A binder for this site has to cover a run of leucine, isoleucine, methionine and phenylalanine side chains on a helical surface while accommodating the charged and polar groups around its rim. The target is a Pseudoalteromonas protein of the polyketide cyclase / dehydrase and lipid transport family. All structures and binding outcomes here come from prediction, and none has been measured.

Target sequence: MQISESIDIKSSKMRVWSVITDIENASTWLSNIISIEIIDSPDNGINGLKWKEVRNFCGKEASEVMWITDSIENEHYRVRAESHGAVYLSQLSLAESDGTTTLTMSFRAEPQTFLAKLLSKIMTRFVLNSMIKEIQKDLTDIKEYVESASG

Starting binder: NEKKELFLLIKEAKKEAKEFIKGLSLEEAIENIEEVKAYKEKFIKFFNDDDDEEMKEKFLNFLDFLLEELKKRIKKKKKEEKQ

Backbone model:
């Protein structure tokens, strides 16, 4: 399963970056975040930041442990989670042009085992549209937060 | 339609899964049953209320089918090891 969604935000990439890297306070800029528990904090930067995220996903609480694997300041960061036979990979990336920043969220599930691959094909039929809607909601929340705060 | 497509996909998946399970060692079957149990827990937790109840039940029954086939394989391999 692979998803990529974008939104245009009337703000600088530095401002958007400062918001989307404030993981500990994600419930302030994402309406679907119930809580964040920081598990590991790096000494410098954001690479290696690890947290447990509790989220409202389609009306139900979901929790996942995830961490930032790599980043380039003001450009992108990548997030990894691992669960029972699959690897989940996300990226948030920024591109600025003429005072507008395009934020792109991408998501990929990589099943590693035969049964995980088989189950993933079926599961996509149930969750793909819901995942797209959740990503679009997150993007809209970020846009509204950033644009409202700057006036 | 979407429901018919899901049921056909599950039907084909049952065939593929039975062939896969027939080739498993005892250790591999034990690993796979734990994986399916975890997947079932995740599915129940993340299931969308907007989805058709018949489709949800069909997929849950498929997961239970996998668990039963793996249990049968484990029993067969344990019997073979004692002989």
């Amino acid at each position: 399963m692979q998803i990529s969604e974008s939104i245009d935000i009337k703000s600088s990439k530095m401002r958007v970056w400062s918001v989307i890297t404030d993981i500990e306070n994600a419930s302030t800029w994402l309406s679907n975040i119930i809580s964040i528990e920081i598990i590991d904090s790096p000494d410098n930067g954001i690479n290696g930041l690890k947290w447990k995220e509790v989220r409202n996903f389609c009306g139900k609480e979901a929790s996942e442990v995830m961490w930032i694997t790599d980043s380039i300041e003001n450009e992108h960061y990548r997030v990894r989670a691992e669960s029972h036979g699959a690897v989940y990979l996300s990226q948030l990336s920024l591109a600025e042009s003429d005072g507008t920043t395009t934020l792109t969220m991408s998501f990929r599930a990589e099943p590693q085992t035969f049964l995980a691959k088989l189950l993933s094909k079926i599961m996509t039929r149930f969750v793909l549209n819901s995942m797209i809607k959740e990503i679009q909601k997150d993007l809209t929340d970020i846009k509204e937060y950033v644009e409202s705060a700057s006036g | 339609n979407e429901k018919k497509e899901l049921f056909l996909l599950i039907k084909e998946a049952k065939k593929e899964a039975k062939e896969f399970i027939k080739g498993l060692s005892l250790e591999e079957a034990i690993e796979n049953i734990e994986e399916v149990k975890a997947y079932k827990e995740k599915f129940i937790k993340f299931f969308n209320d907007d989805d058709d109840e018949e489709m949800k039940e069909k997929f849950l029954n498929f997961l239970d089918f996998l668990l039963e086939e793996l249990k049968k394989r484990i029993k067969k391999k344990k019997k073979e090891e004692k002989q």

The binder is an 83-residue miniprotein of three helices. Its first and third helices lie against the target's nonpolar stretch from F114 to F126, and its second also reaches target F57, S83, H84 and Y88. Each mutant is made from the reference, meaning the best design so far, and its mutations carry forward only if it replaces that reference.

Assuming the binder acquires D51E, the complex is predicted to be about as stable as before. Binder D51, in the loop after the second helix, only grazes target F126, whereas the longer glutamate rests against the ring. Other contacts shift, including loss of the salt bridge from binder E5 to target R125, which may offset the gain. The starting design remains the reference.

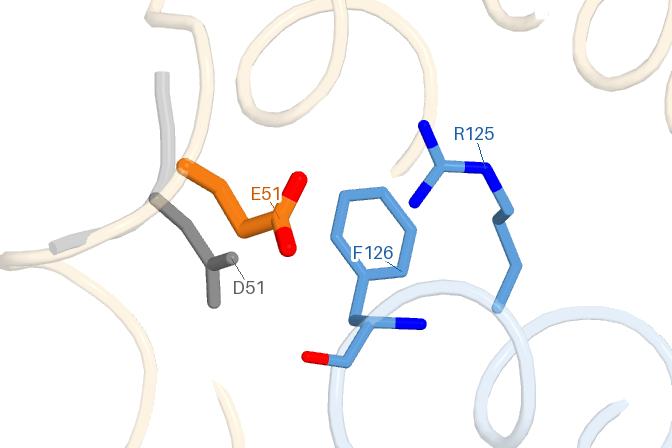
D51E beside target R125 and F126, with the old side chain gray, the new one orange and target residues blue. Here and below, any dashes link polar atoms that lie close in one sampled model; some don't hold up in repeat predictions, and the text doesn't count them.

In silico, Y39V with N48H should not appreciably alter affinity for the target. In the binder's second helix, Y39 lies against target L119 and M123, and valine keeps only L119. In the loop, histidine brushes target K60, much as asparagine brushes C58, K60 and S130. The tyrosine ring appears dispensable, but neither mutation is kept.

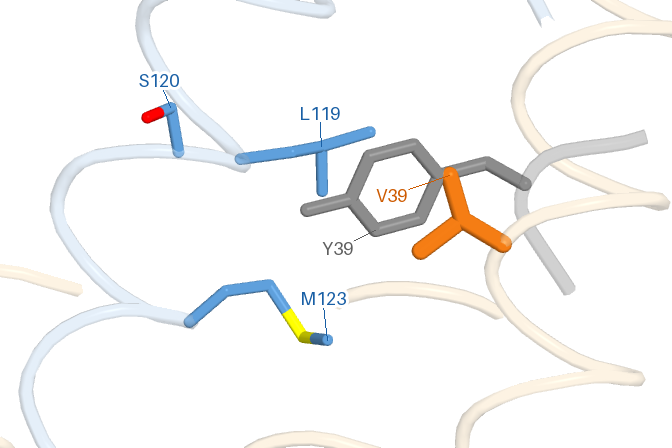
Y39V with target L119, S120 and M123.

Together, F20H, Y39Q and D51E have a roughly neutral influence on predicted binding. Histidine preserves the first helix's contact with target F114 and L115. Binder Q39 keeps target L119 and trades M123 for a hydrogen bond to the backbone of H84, while binder E51 only skims target F126. Polar side chains seem tolerable here when some packing survives, and the reference stands.

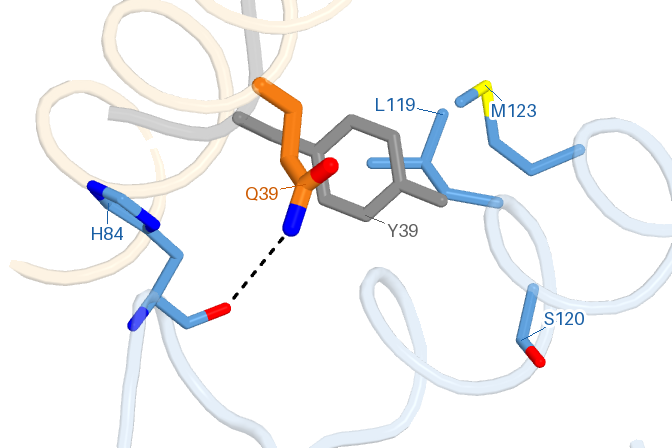
Y39Q with target H84, L119, S120 and M123.

Following L6G, E16R and F20L, the binder is expected to bind far less tightly. All three sit in the first helix, and the mutant cannot be placed reliably on the target. Glycine removes the side chain that meets target F126 and tends to destabilize helices. Arginine brings positive charge near target K121, and leucine replaces the ring against F114 and L115. Any of these could contribute, and all are dropped.

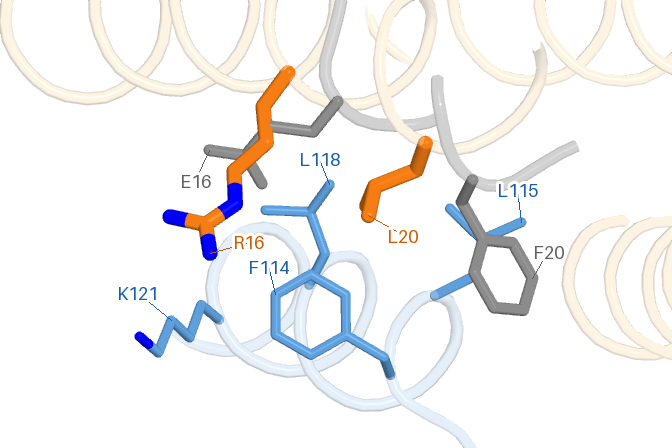
F20L and E16R with target F114, L115, L118 and K121.

Versus the reference, E19A is predicted to bind about equally well. Neither glutamate nor alanine makes a lasting target contact from this first-helix position, so the carboxylate probably adds little to the interface. The reference is unchanged.

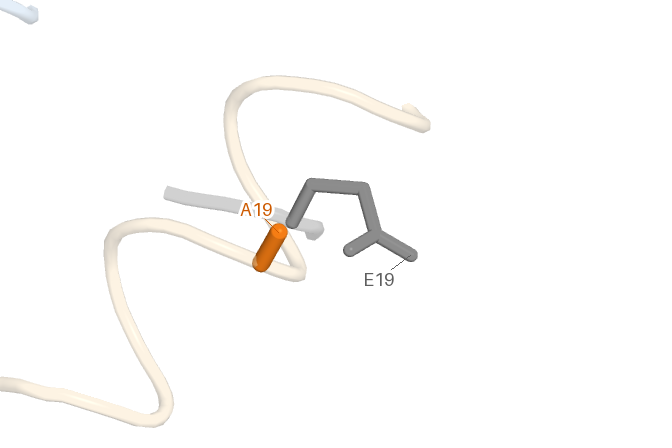
E19A, with no target residue near enough to be drawn.

If the binder takes on F46M, the modelled complex is about as stable as before. At the end of the second helix, F46 leans on target F57, and methionine holds that contact while also reaching V127. Binder K42 loses its hydrogen bond to target S83. A flexible nonpolar chain apparently substitutes for the ring, though the mutation is not adopted.

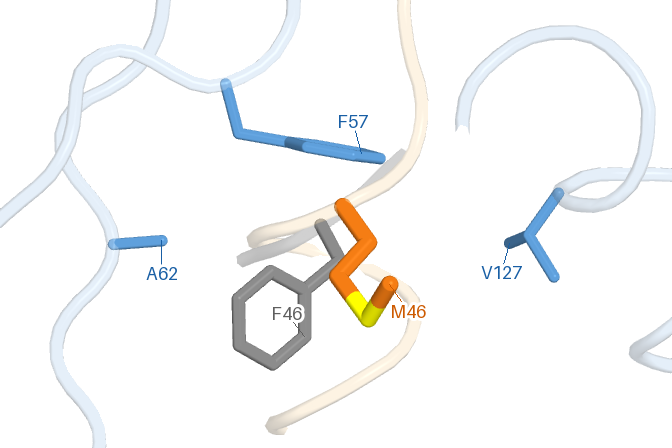
F46M with target F57, A62 and V127.

By computation, F20M, N32W and E35N together should lower affinity. In the reference, binder F20 covers target F114 and L115, while on the second helix N32 touches target L115 and E35 hydrogen-bonds to target T113. The mutant has no dependable bound structure. Tryptophan may crowd this end of the site, or the shorter asparagine may miss T113, but the effects cannot be separated. The set is discarded.

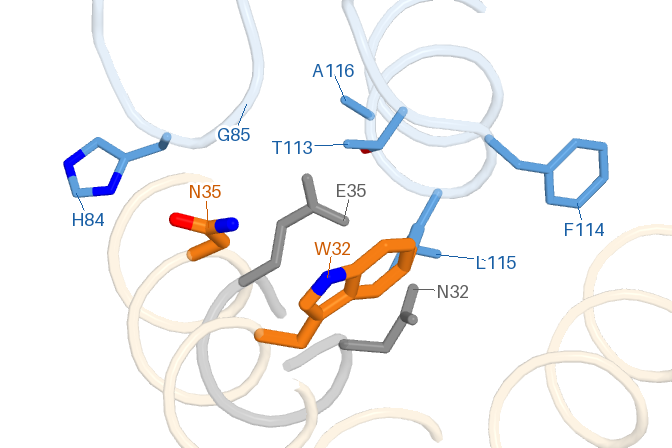
E35N and N32W with target H84, G85, T113, F114, L115 and A116.

The combination of K45A, D51E and D52P, in the binder's second helix and the following loop, favors predicted binding. Alanine removes a positive charge from beside target K60 and itself makes only glancing contacts. Binder E51 now lies against target F126 and forms a salt bridge with R125. Like the aspartate it replaces, P52 has no steady target contact, but it may stiffen the loop.

Elsewhere, binder E2 takes over from E5 in pairing with target R125. Binder F46 gains contact with target M131 and a backbone hydrogen bond to S130, although binder K42 lets go of target S83. Since D51E alone is neutral, the benefit presumably needs at least one of its companions. This mutant becomes the reference, with all three mutations.

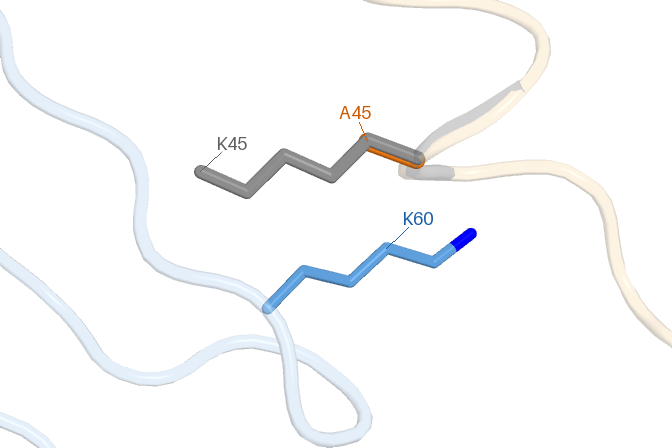
K45A near target K60, with the old binder laid onto the new pose.

After E16F, F43M and F46T, the binder is predicted to hold the target far less tightly. No trustworthy pose emerges, so only the old contacts offer clues. Binder F43 covers target M123 and F126, and binder F46 spans target F57, V127 and M131, probably too broad a patch for threonine. E16F also adds bulk where glutamate only skirts target F114 and L118. Lost packing on the second helix is a plausible but unisolated cause, and the reference stays.

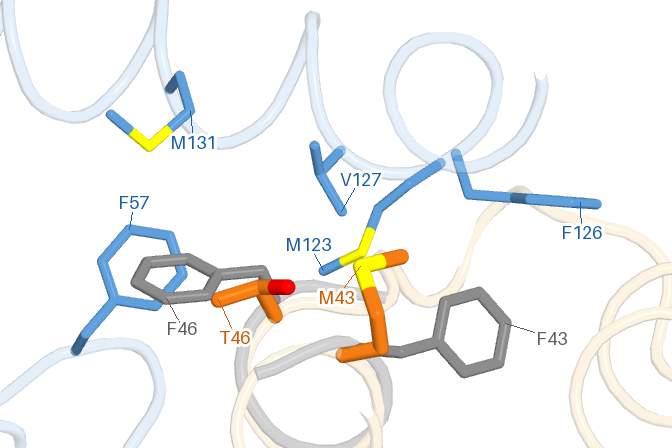
F46T and F43M with target F57, M123, F126, V127 and M131, the mutant laid onto the earlier design's pose.

Compared with the reference, F46Q with L66A binds far worse in the prediction. The binder's position on the target is again uncertain. Glutamine is close in length to the tolerated methionine, which suggests that its polar amide suits the patch at target F57, V127 and M131 poorly. However, L66A also shortens a third-helix side chain that meets target L119 and may support the binder's fold. Neither mutation goes forward.

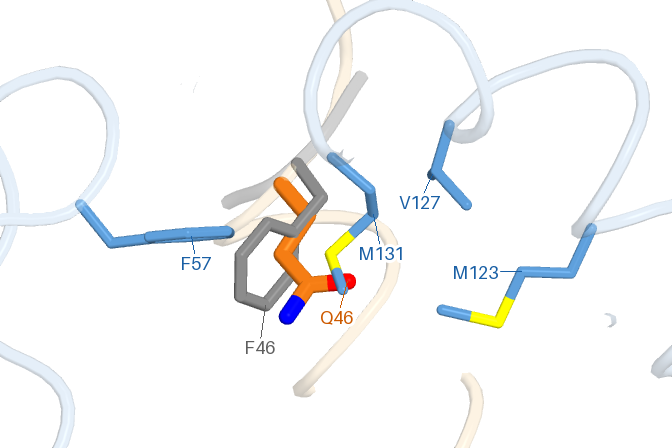
F46Q with target F57, M123, V127 and M131.

With F20H in the binder, the complex is expected to remain about as stable. Histidine stays against target F114 but gives up L115. As in the earlier mutant carrying it, a flat but more polar ring seems sufficient at this end of the interface. The reference keeps F20.

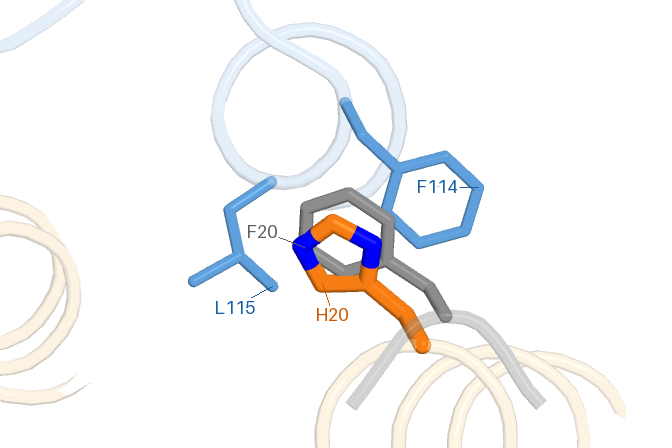
F20H with target F114 and L115.

In silico, E2W should lower affinity sharply. Binder E2, at the start of the first helix, forms a salt bridge with target R125, which tryptophan hardly touches. The damage extends to the center, where binder F43 loses target M123 and F126, and binder F47 also loses F126. The charge pair may help seat the binder, or the bulky indole may displace it. E2 is retained.

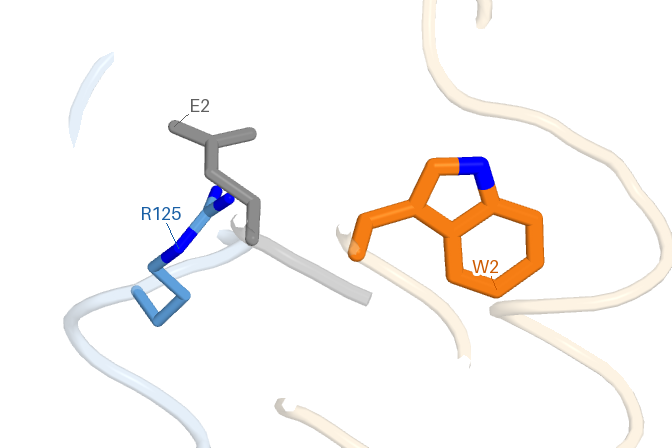
E2W with target R125.

N48D, within the binder's interface loop, is computed to favor binding. Asparagine makes only light contact with target F126, N129, S130 and K133, whereas D48 forms a backbone-to-backbone hydrogen bond with F126. Salt bridges also appear from binder K42 to target E64 and from binder D49 to target K60. Because the new hydrogen bond uses the main chain, aspartate probably acts by settling the loop, perhaps helped by the nearby positive charge of target K133. Histidine, tried alongside Y39V in an earlier background, brings no such gain. N48D joins the reference.

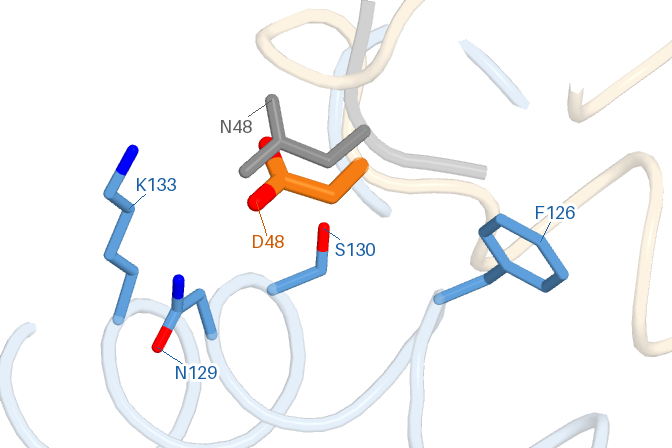
N48D with target F126, N129, S130 and K133.

Following Y39M and F62L, the binder is predicted to bind more tightly. In the current reference, Y39 contacts target A116, L119 and M123, and methionine instead lies against L115 and L119. On the third helix, F62L reduces contact with target L119 to a light touch. Binder I10 and E16 gain packing against target I122 and L118 respectively, while binder L63 loses L119. Removing bulky rings may let the first helix settle closer, though neither mutation can be credited alone. Both enter the reference.

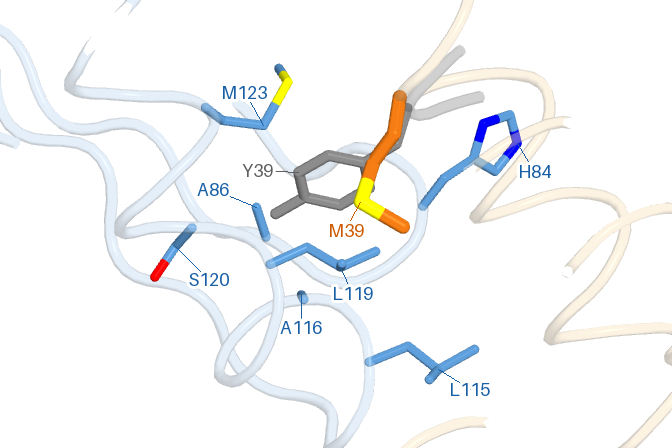
Y39M with target H84, A86, L115, A116, L119, S120 and M123.

Against this reference, E35I with F46M is modelled to bind about equally well. Isoleucine keeps the glutamate's contacts with target H84, G85 and T113 but cannot hydrogen-bond to T113, suggesting that this bond is dispensable when the packing remains. Methionine reproduces the phenylalanine's contacts with target F57, V127 and M131, along with the backbone bond to S130. Neither mutation is taken up.

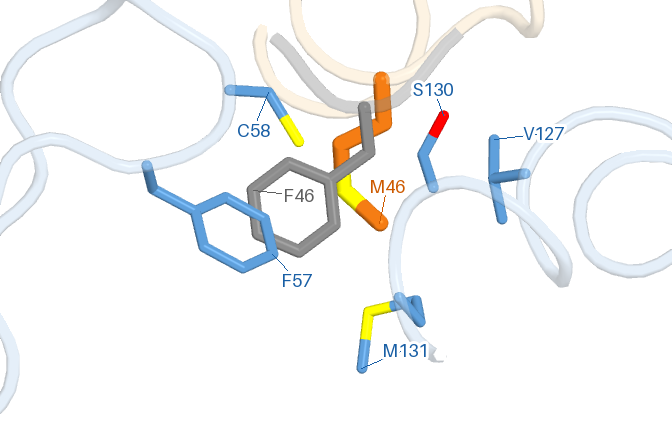
F46M with target F57, C58, V127, S130 and M131.

Assuming the binder acquires L9Q and F46M, the predicted stability of the complex is about the same. On the first helix, glutamine rests against target I122 as leucine does, presumably through its methylene groups. Binder M46 again preserves the contacts of F46, and binder L63 regains target L119. The reference does not change.

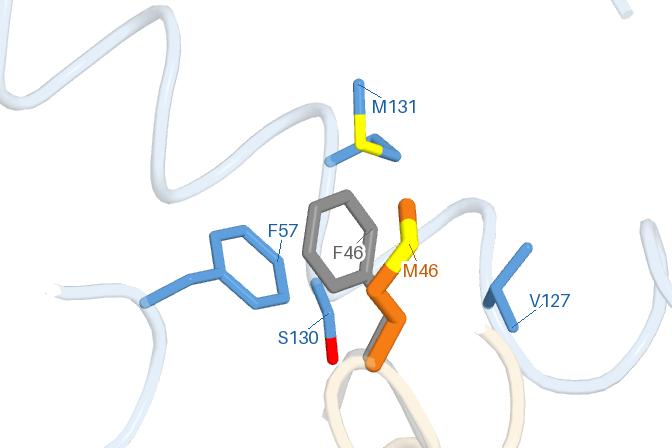
F46M with target F57, V127, S130 and M131.

The best design overall carries Y39M, K45A, N48D, D51E, D52P and F62L, and it is predicted to bind far better than the starting binder, with a confidently modelled interface.

Final binder: NEKKELFLLIKEAKKEAKEFIKGLSLEEAIENIEEVKAMKEKFIAFFDDDEPEEMKEKFLNLLDFLLEELKKRIKKKKKEEKQ

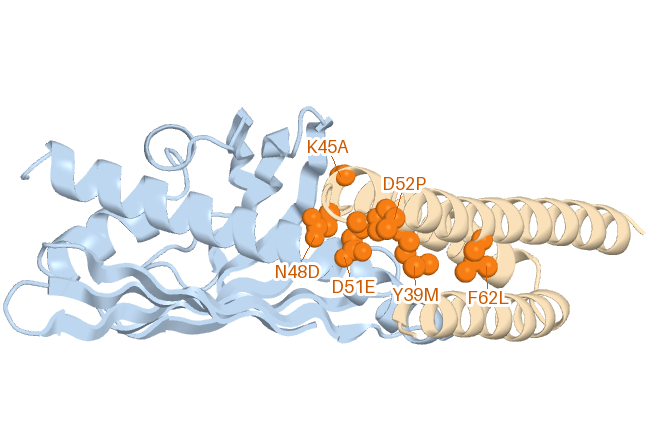
The final complex, with the target pale blue, the binder pale orange and side chains that differ from the start as orange spheres.

The predictions favor a binder that keeps a nonpolar center over the target's helical surface. Binder L6, F43, F47 and M55 surround target F126, binder F59 spans target L119, I122 and M123, and binder L9, I10 and A13 line target I122 and L118. Binder position 46 does well with a large nonpolar side chain, either phenylalanine or methionine, against target F57, V127 and M131. Near target L119, the binder pair M39 and L62 is preferred to the original aromatic pair.

At the rim, the models favor binder glutamates at 2 and 51 to pair with target R125, with E51 helping only in the company of A45 and P52. They also favor aspartate at 48, in a design where binder K42 reaches target E64, S83 and Y88. There is latitude for alanine at binder position 19, and for glutamine at 9, histidine at 20 and isoleucine at 35, which preserve most or some of the local packing.

The clearest thing to avoid is tryptophan in place of binder E2. The predictions also disfavor combinations that put a polar side chain at 46, cut back L6 or L66, or bring W32 and N35 to the area around target T113 and L115, although those warnings apply to groups of mutations whose individual effects remain unresolved.